Q: A lone phenylalanine stands out among the mostly charged and polar residues of a site on our target, a YopX protein domain-containing protein from Bacilli.

The target sequence: MVIVKKVNWIDEDSGEADVLLFDGMYSIESFCSDCNISEGDVFLDTLYGFNVRDIVKSFNKEYEIGKENNGYHIQGQLVDKERKILQIGGFKIDLSEGDIPKDIKQNDYIEVDISRVDIY

The starting 65-residue minibinder: MIYKIADNIFLYSDEDEDYFLVDVYDEEGELYRFAIELEGKPFVEPDFISPESLEKVREMIAKLR

What is the evidence on mutating this binder?

A: All structures and binding effects here are predicted by computation, not measured. Each mutant is compared with the parent sequence, the best design so far.

Q: What's the likely effect of Glu17→Arg/Arg33→Tyr?

A: Likely a loss in binding. In the parent, loop residue Glu17 lies near the target's like-charged Glu68 and Asp113. Arg33, on strand 4, hydrogen-bonds to the target's Ile55 backbone and rests against Val56 and Pro101. The mutant cannot be placed reliably, and neither mutation can be blamed alone.

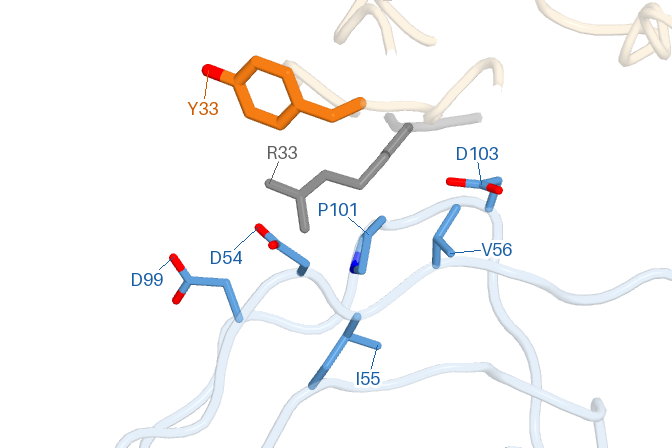
Arg33→Tyr overlaid on the parent's pose, with the old side chain gray, the new one orange, and target residues including Ile55, Val56 and Pro101 blue. Here and below, any dashes link polar atoms that lie close in one sampled model; some don't hold up in repeat predictions, and the text doesn't count them.

Q: Does Leu31→Asp make this a weaker binder?

A: Yes, predicted weaker, with no dependable pose. Leu31, on strand 4, leans on target Pro101 and forms a backbone-to-backbone hydrogen bond with target Lys102. A carboxylate probably suits proline's nonpolar ring poorly.

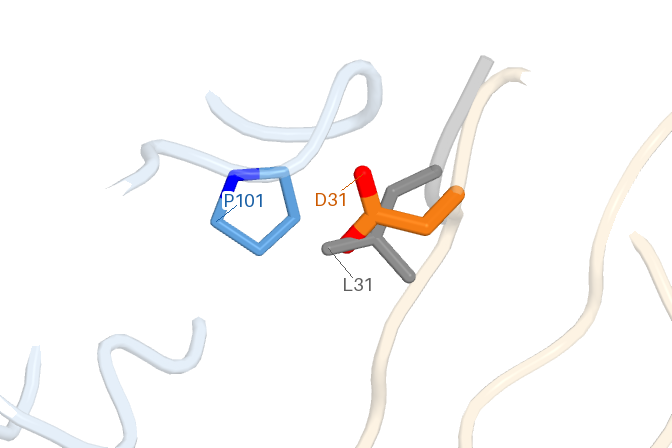
Leu31→Asp beside target Pro101.

Q: Label Glu17→Arg alone as gain, loss or neutral.

A: A predicted gain. An acid near the target's Glu68 and Asp113 gives way to a base that salt-bridges to its Asp54, plausibly turning repulsion into attraction. This becomes the parent sequence, and it points to Tyr33 as the earlier pair's problem.

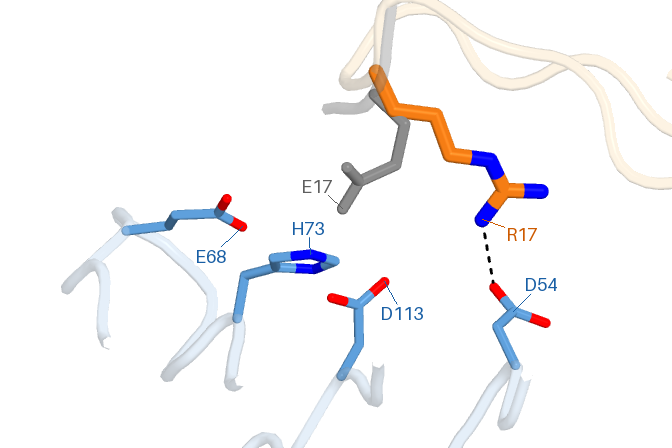
Glu17→Arg with target Asp54, Glu68, His73 and Asp113.

Q: Weaker or stronger: the binder with Asp16→His?

A: Much weaker in the prediction, and its placement is uncertain. Loop residue Asp16 only grazes target Asn70, which doesn't explain so large a loss.

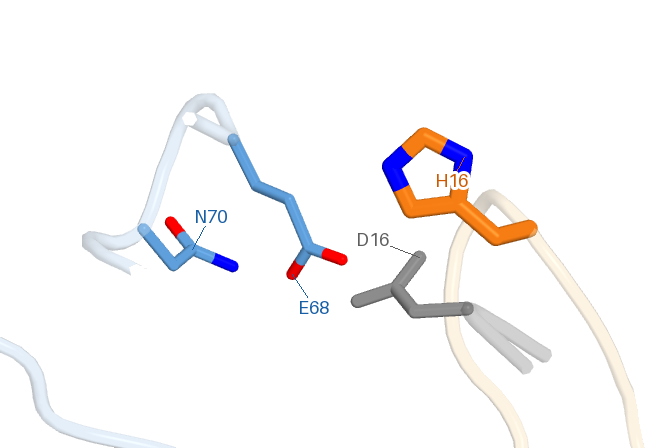
Asp16→His overlaid on the parent's pose, near target Glu68 and Asn70.

Q: Predict the direction in which Phe43→Val shifts affinity.

A: Downward; affinity likely drops. Phe43, in a loop, brushes the target's Lys57, Phe59 and Glu111, while the mutant finds no convincing pose. The large ring may help shape its loop.

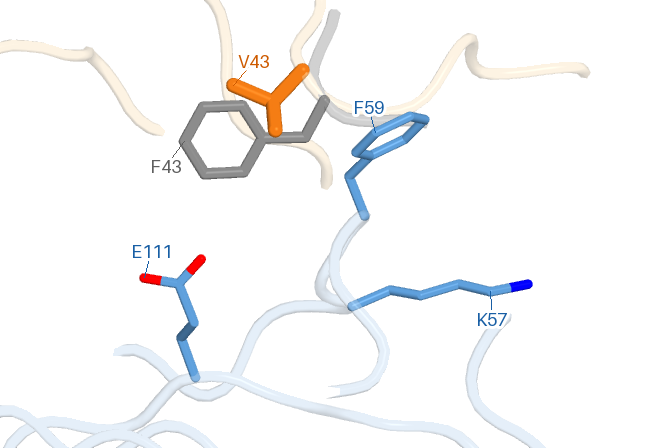
Phe43→Val with target Lys57, Phe59 and Glu111.

Q: Quick question: does Arg17→Ala improve binding?

A: No, it is predicted to bind worse. The salt bridge to target Asp54 disappears, and alanine makes no lasting contact. The positive side chain apparently contributes something beyond the removal of glutamate.

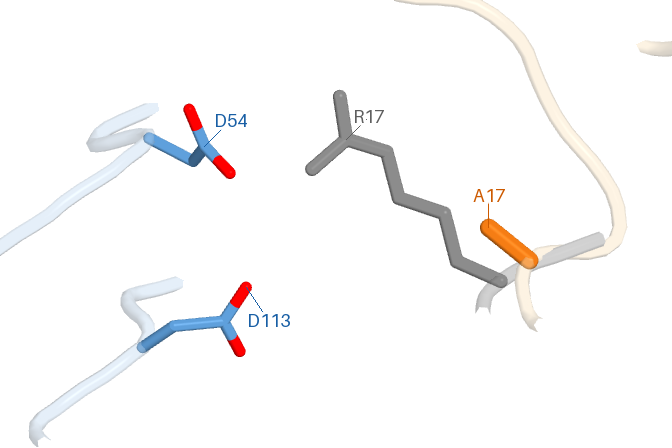
Arg17→Ala with target Asp54 and Asp113.

Q: What's the likely effect of Phe48→Leu?

A: Likely a large loss in binding. Phe48, in a binder loop, lies against target Asp103, and with leucine no reliable complex emerges. Hydrophobicity alone seems insufficient, so the ring's size or flatness may matter.

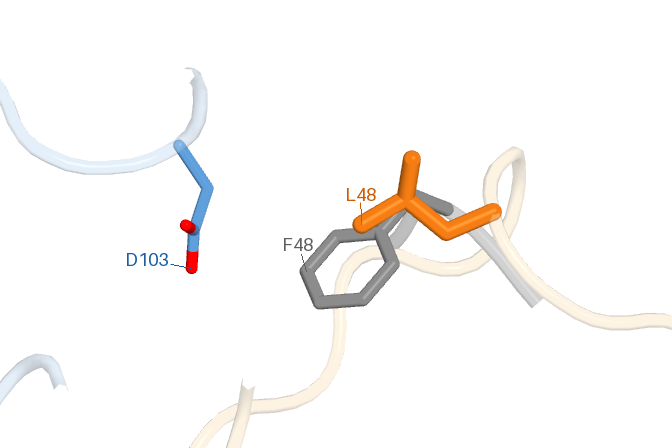
Phe48→Leu beside target Asp103.

Q: Would Arg33→Asn make the binder weaker?

A: Yes, far weaker by prediction, with no settled pose. Asparagine can hydrogen-bond, but is probably too short to reach the target's Ile55 backbone while covering Val56 and Pro101 as arginine does.

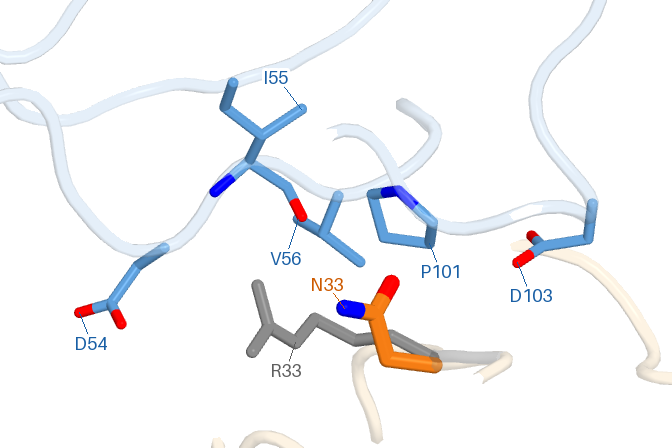
Arg33→Asn overlaid on the parent's pose, with target Ile55, Val56, Pro101 and Asp103.

Q: Gain, loss or neutral for Phe48→Asp?

A: A large predicted loss, leaving the complex ill-defined. The ring that met target Asp103 is replaced by a like charge. Repulsion may contribute, but leucine's result suggests that losing the ring is enough.

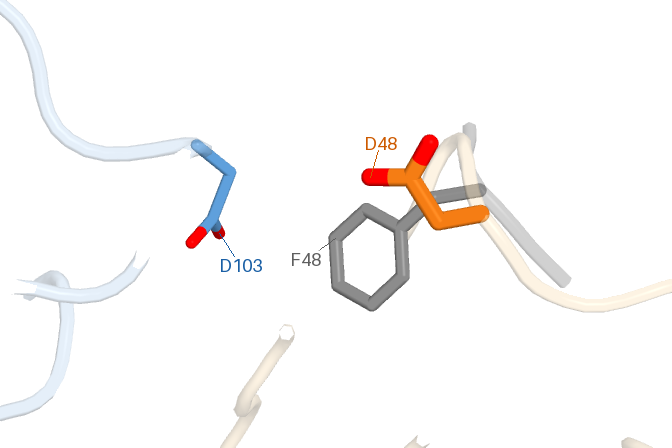
Phe48→Asp beside target Asp103.

Q: Weaker or stronger with Arg17→Lys/Arg33→Leu?

A: Much weaker, as modelled, and without a trustworthy pose. Lysine keeps the charge that paired with target Asp54, whereas leucine's side chain cannot hydrogen-bond to target Ile55. That makes position 33 the likelier cause, though this pair doesn't isolate it.

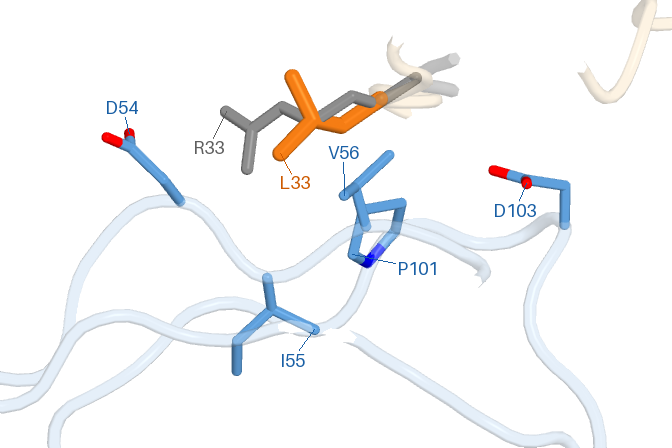
Arg33→Leu overlaid on the parent's pose, with target Ile55, Val56 and Pro101.

Q: Which way does Asp16→Arg/Ile61→Val shift affinity?

A: Upward; affinity likely rises. Where Asp16 skimmed target Asn70, Arg16 salt-bridges to target Glu68, despite the target's Arg53 nearby. Binder Phe43 also settles against target Ser58. Position 61, in the binder's helix, has no stable target contact before or after, but its share can't be separated. Both mutations carry forward.

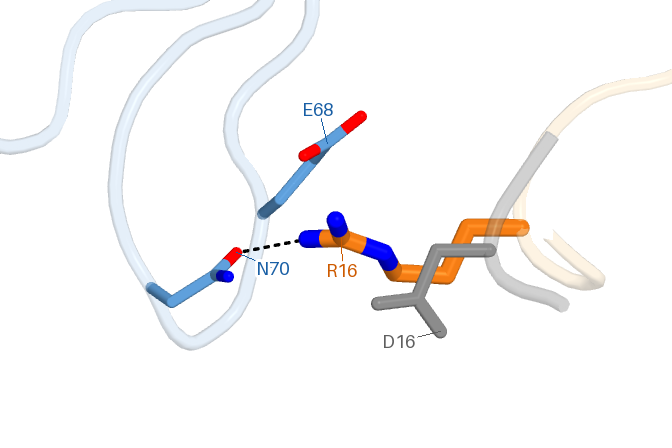
Asp16→Arg with target Glu68 and Asn70.

Q: Does Glu15→Ala make it bind better?

A: Yes, predicted binding goes up. Neither side chain at this loop position holds the target, but binder Arg17 leaves target Asp54, gaining a salt bridge to target Glu68 plus a hydrogen bond and packing with target His73. Removing a nearby acid may free the arginine to reorient. Ala15 joins the parent sequence.

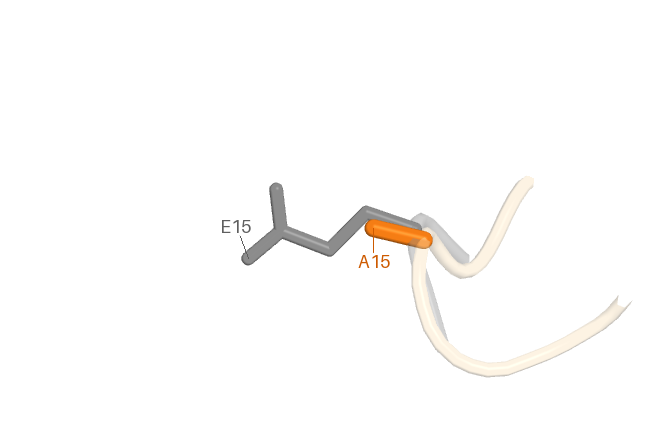
Glu15→Ala, with no target residue close enough to draw.

Q: What's the likely effect of Phe43→Val on this parent?

A: Likely a loss again. Phe43 now sits against the target's Ser58 and Phe59, whereas valine hardly reaches Phe59. Binder Val44 shifts from target Lys57 to Phe59, apparently without making up for the ring.

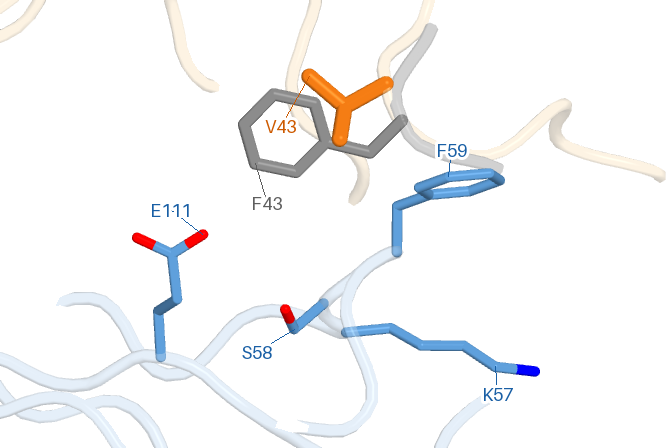
Phe43→Val with target Lys57, Ser58, Phe59 and Glu111.

Q: Is the binder weaker with Arg16→Val?

A: Yes, it is expected to be far weaker. Arg16 here pairs with the target's Glu68 and Asp113, while valine keeps no steady contact. Binder Arg17 also retreats from target Glu68 and His73 to Asp54. Branched, nonpolar valine may disturb the whole loop, so the lost charge need not be the cause.

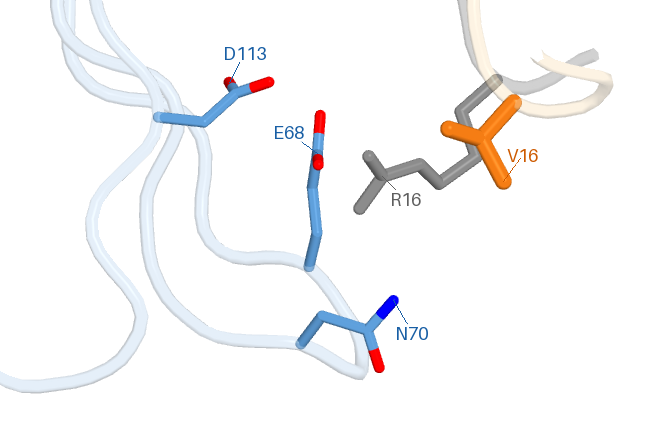
Arg16→Val with target Glu68, Asn70 and Asp113.

Q: Label Arg17→Lys alone as gain, loss or neutral.

A: Neutral, by prediction. Arginine engages the target's Glu68, Asp113 and His73, and lysine bridges to its Asp54 and Asp113. Binder Arg16 loses target Asp113, and binder Tyr19 loses its hydrogen bond to target Glu111. Positive charge at 17 seems to matter more than the exact partners. The parent keeps arginine.

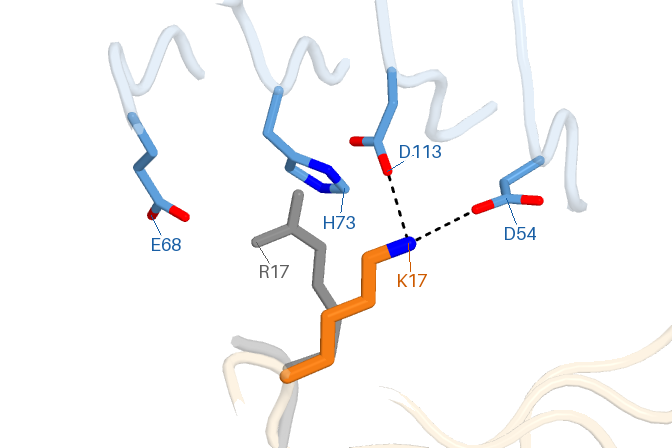
Arg17→Lys with target Asp54, Glu68, His73 and Asp113.

Q: Weaker or stronger: the binder with Tyr19→Arg?

A: Stronger, as computed. On strand 3, the hydrogen bond to target Glu111 becomes a salt bridge, plausibly a better match for that acid. Binder Tyr12 gains a hydrogen bond to target Asp54, and binder Val44 meets target Phe59. Meanwhile, binder Arg16 parts from target Arg53 and Asp113, and binder Phe43 from target Ser58. Arg19 is kept.

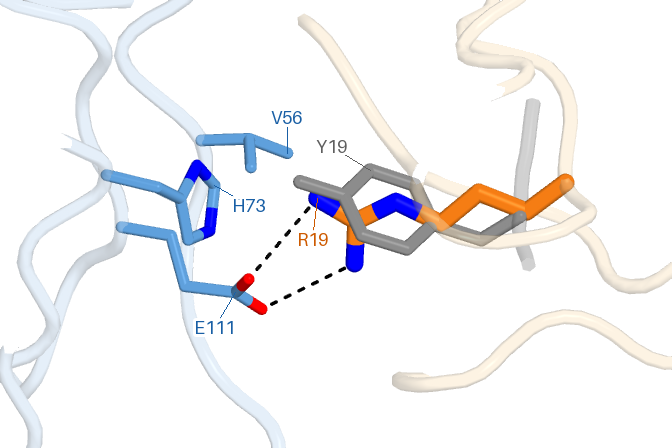
Tyr19→Arg with target Val56, His73 and Glu111.

Q: Predict the direction in which Arg16→Asp shifts affinity.

A: Neither direction; affinity is likely about unchanged. Packing and a salt bridge with target Glu68 give way to like charges side by side, and binder Asp14 nears target Asp54. The contacts don't explain why this is tolerated. Arg16 stays, though its charge looks dispensable in this parent.

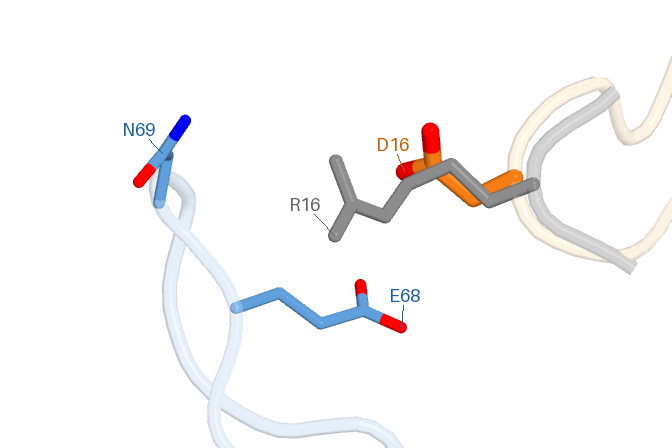
Arg16→Asp with target Glu68 and Asn69.

Q: Does Phe34→His improve binding?

A: No, modelled binding is worse. Phe34, on strand 4, just reaches target Val56, and histidine lightly touches that residue and target Phe59. Such marginal contacts leave the loss unexplained.

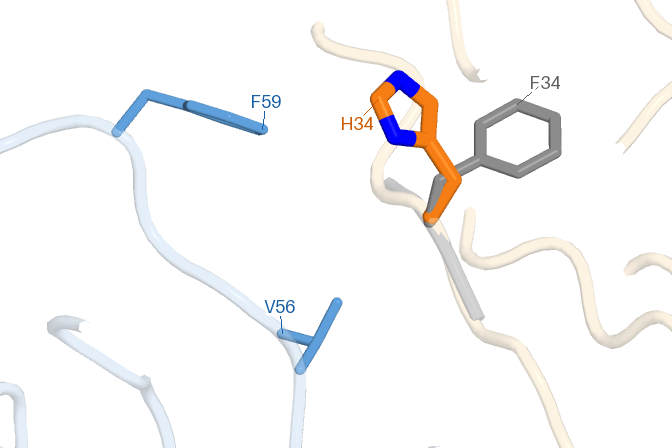
Phe34→His with target Val56 and Phe59.

Q: Which design ranks best overall?

A: The one carrying Glu15→Ala/Asp16→Arg/Glu17→Arg/Tyr19→Arg/Ile61→Val. It is predicted to bind far better than the start, with a confidently modelled interface.

Its sequence: MIYKIADNIFLYSDARRDRFLVDVYDEEGELYRFAIELEGKPFVEPDFISPESLEKVREMVAKLR

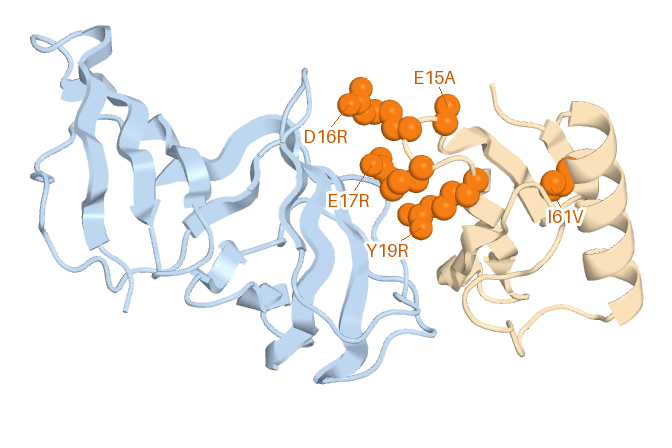
The final complex, with the target pale blue, the binder pale orange, and side chains that differ from the start as orange spheres.

Q: What does this target want from a binder?

A: The predictions favor positive side chains facing the target's acidic Asp54, Glu68, Glu111 and Asp113: arginine or lysine at binder position 17 and arginine at 19, with alanine preferred to glutamate at nearby 15. Position 16 follows no simple charge rule, since aspartate matches arginine in the best design while histidine and valine fare badly in earlier parents.

They also favor keeping the binder's Leu31 and Arg33 against target Pro101, with that arginine reaching the target's Ile55 backbone, and phenylalanine at binder positions 34, 43 and 48. They argue against acids at 17, 31 or 48, against the smaller side chains tried in place of those rings, and against uncharged replacements for Arg33.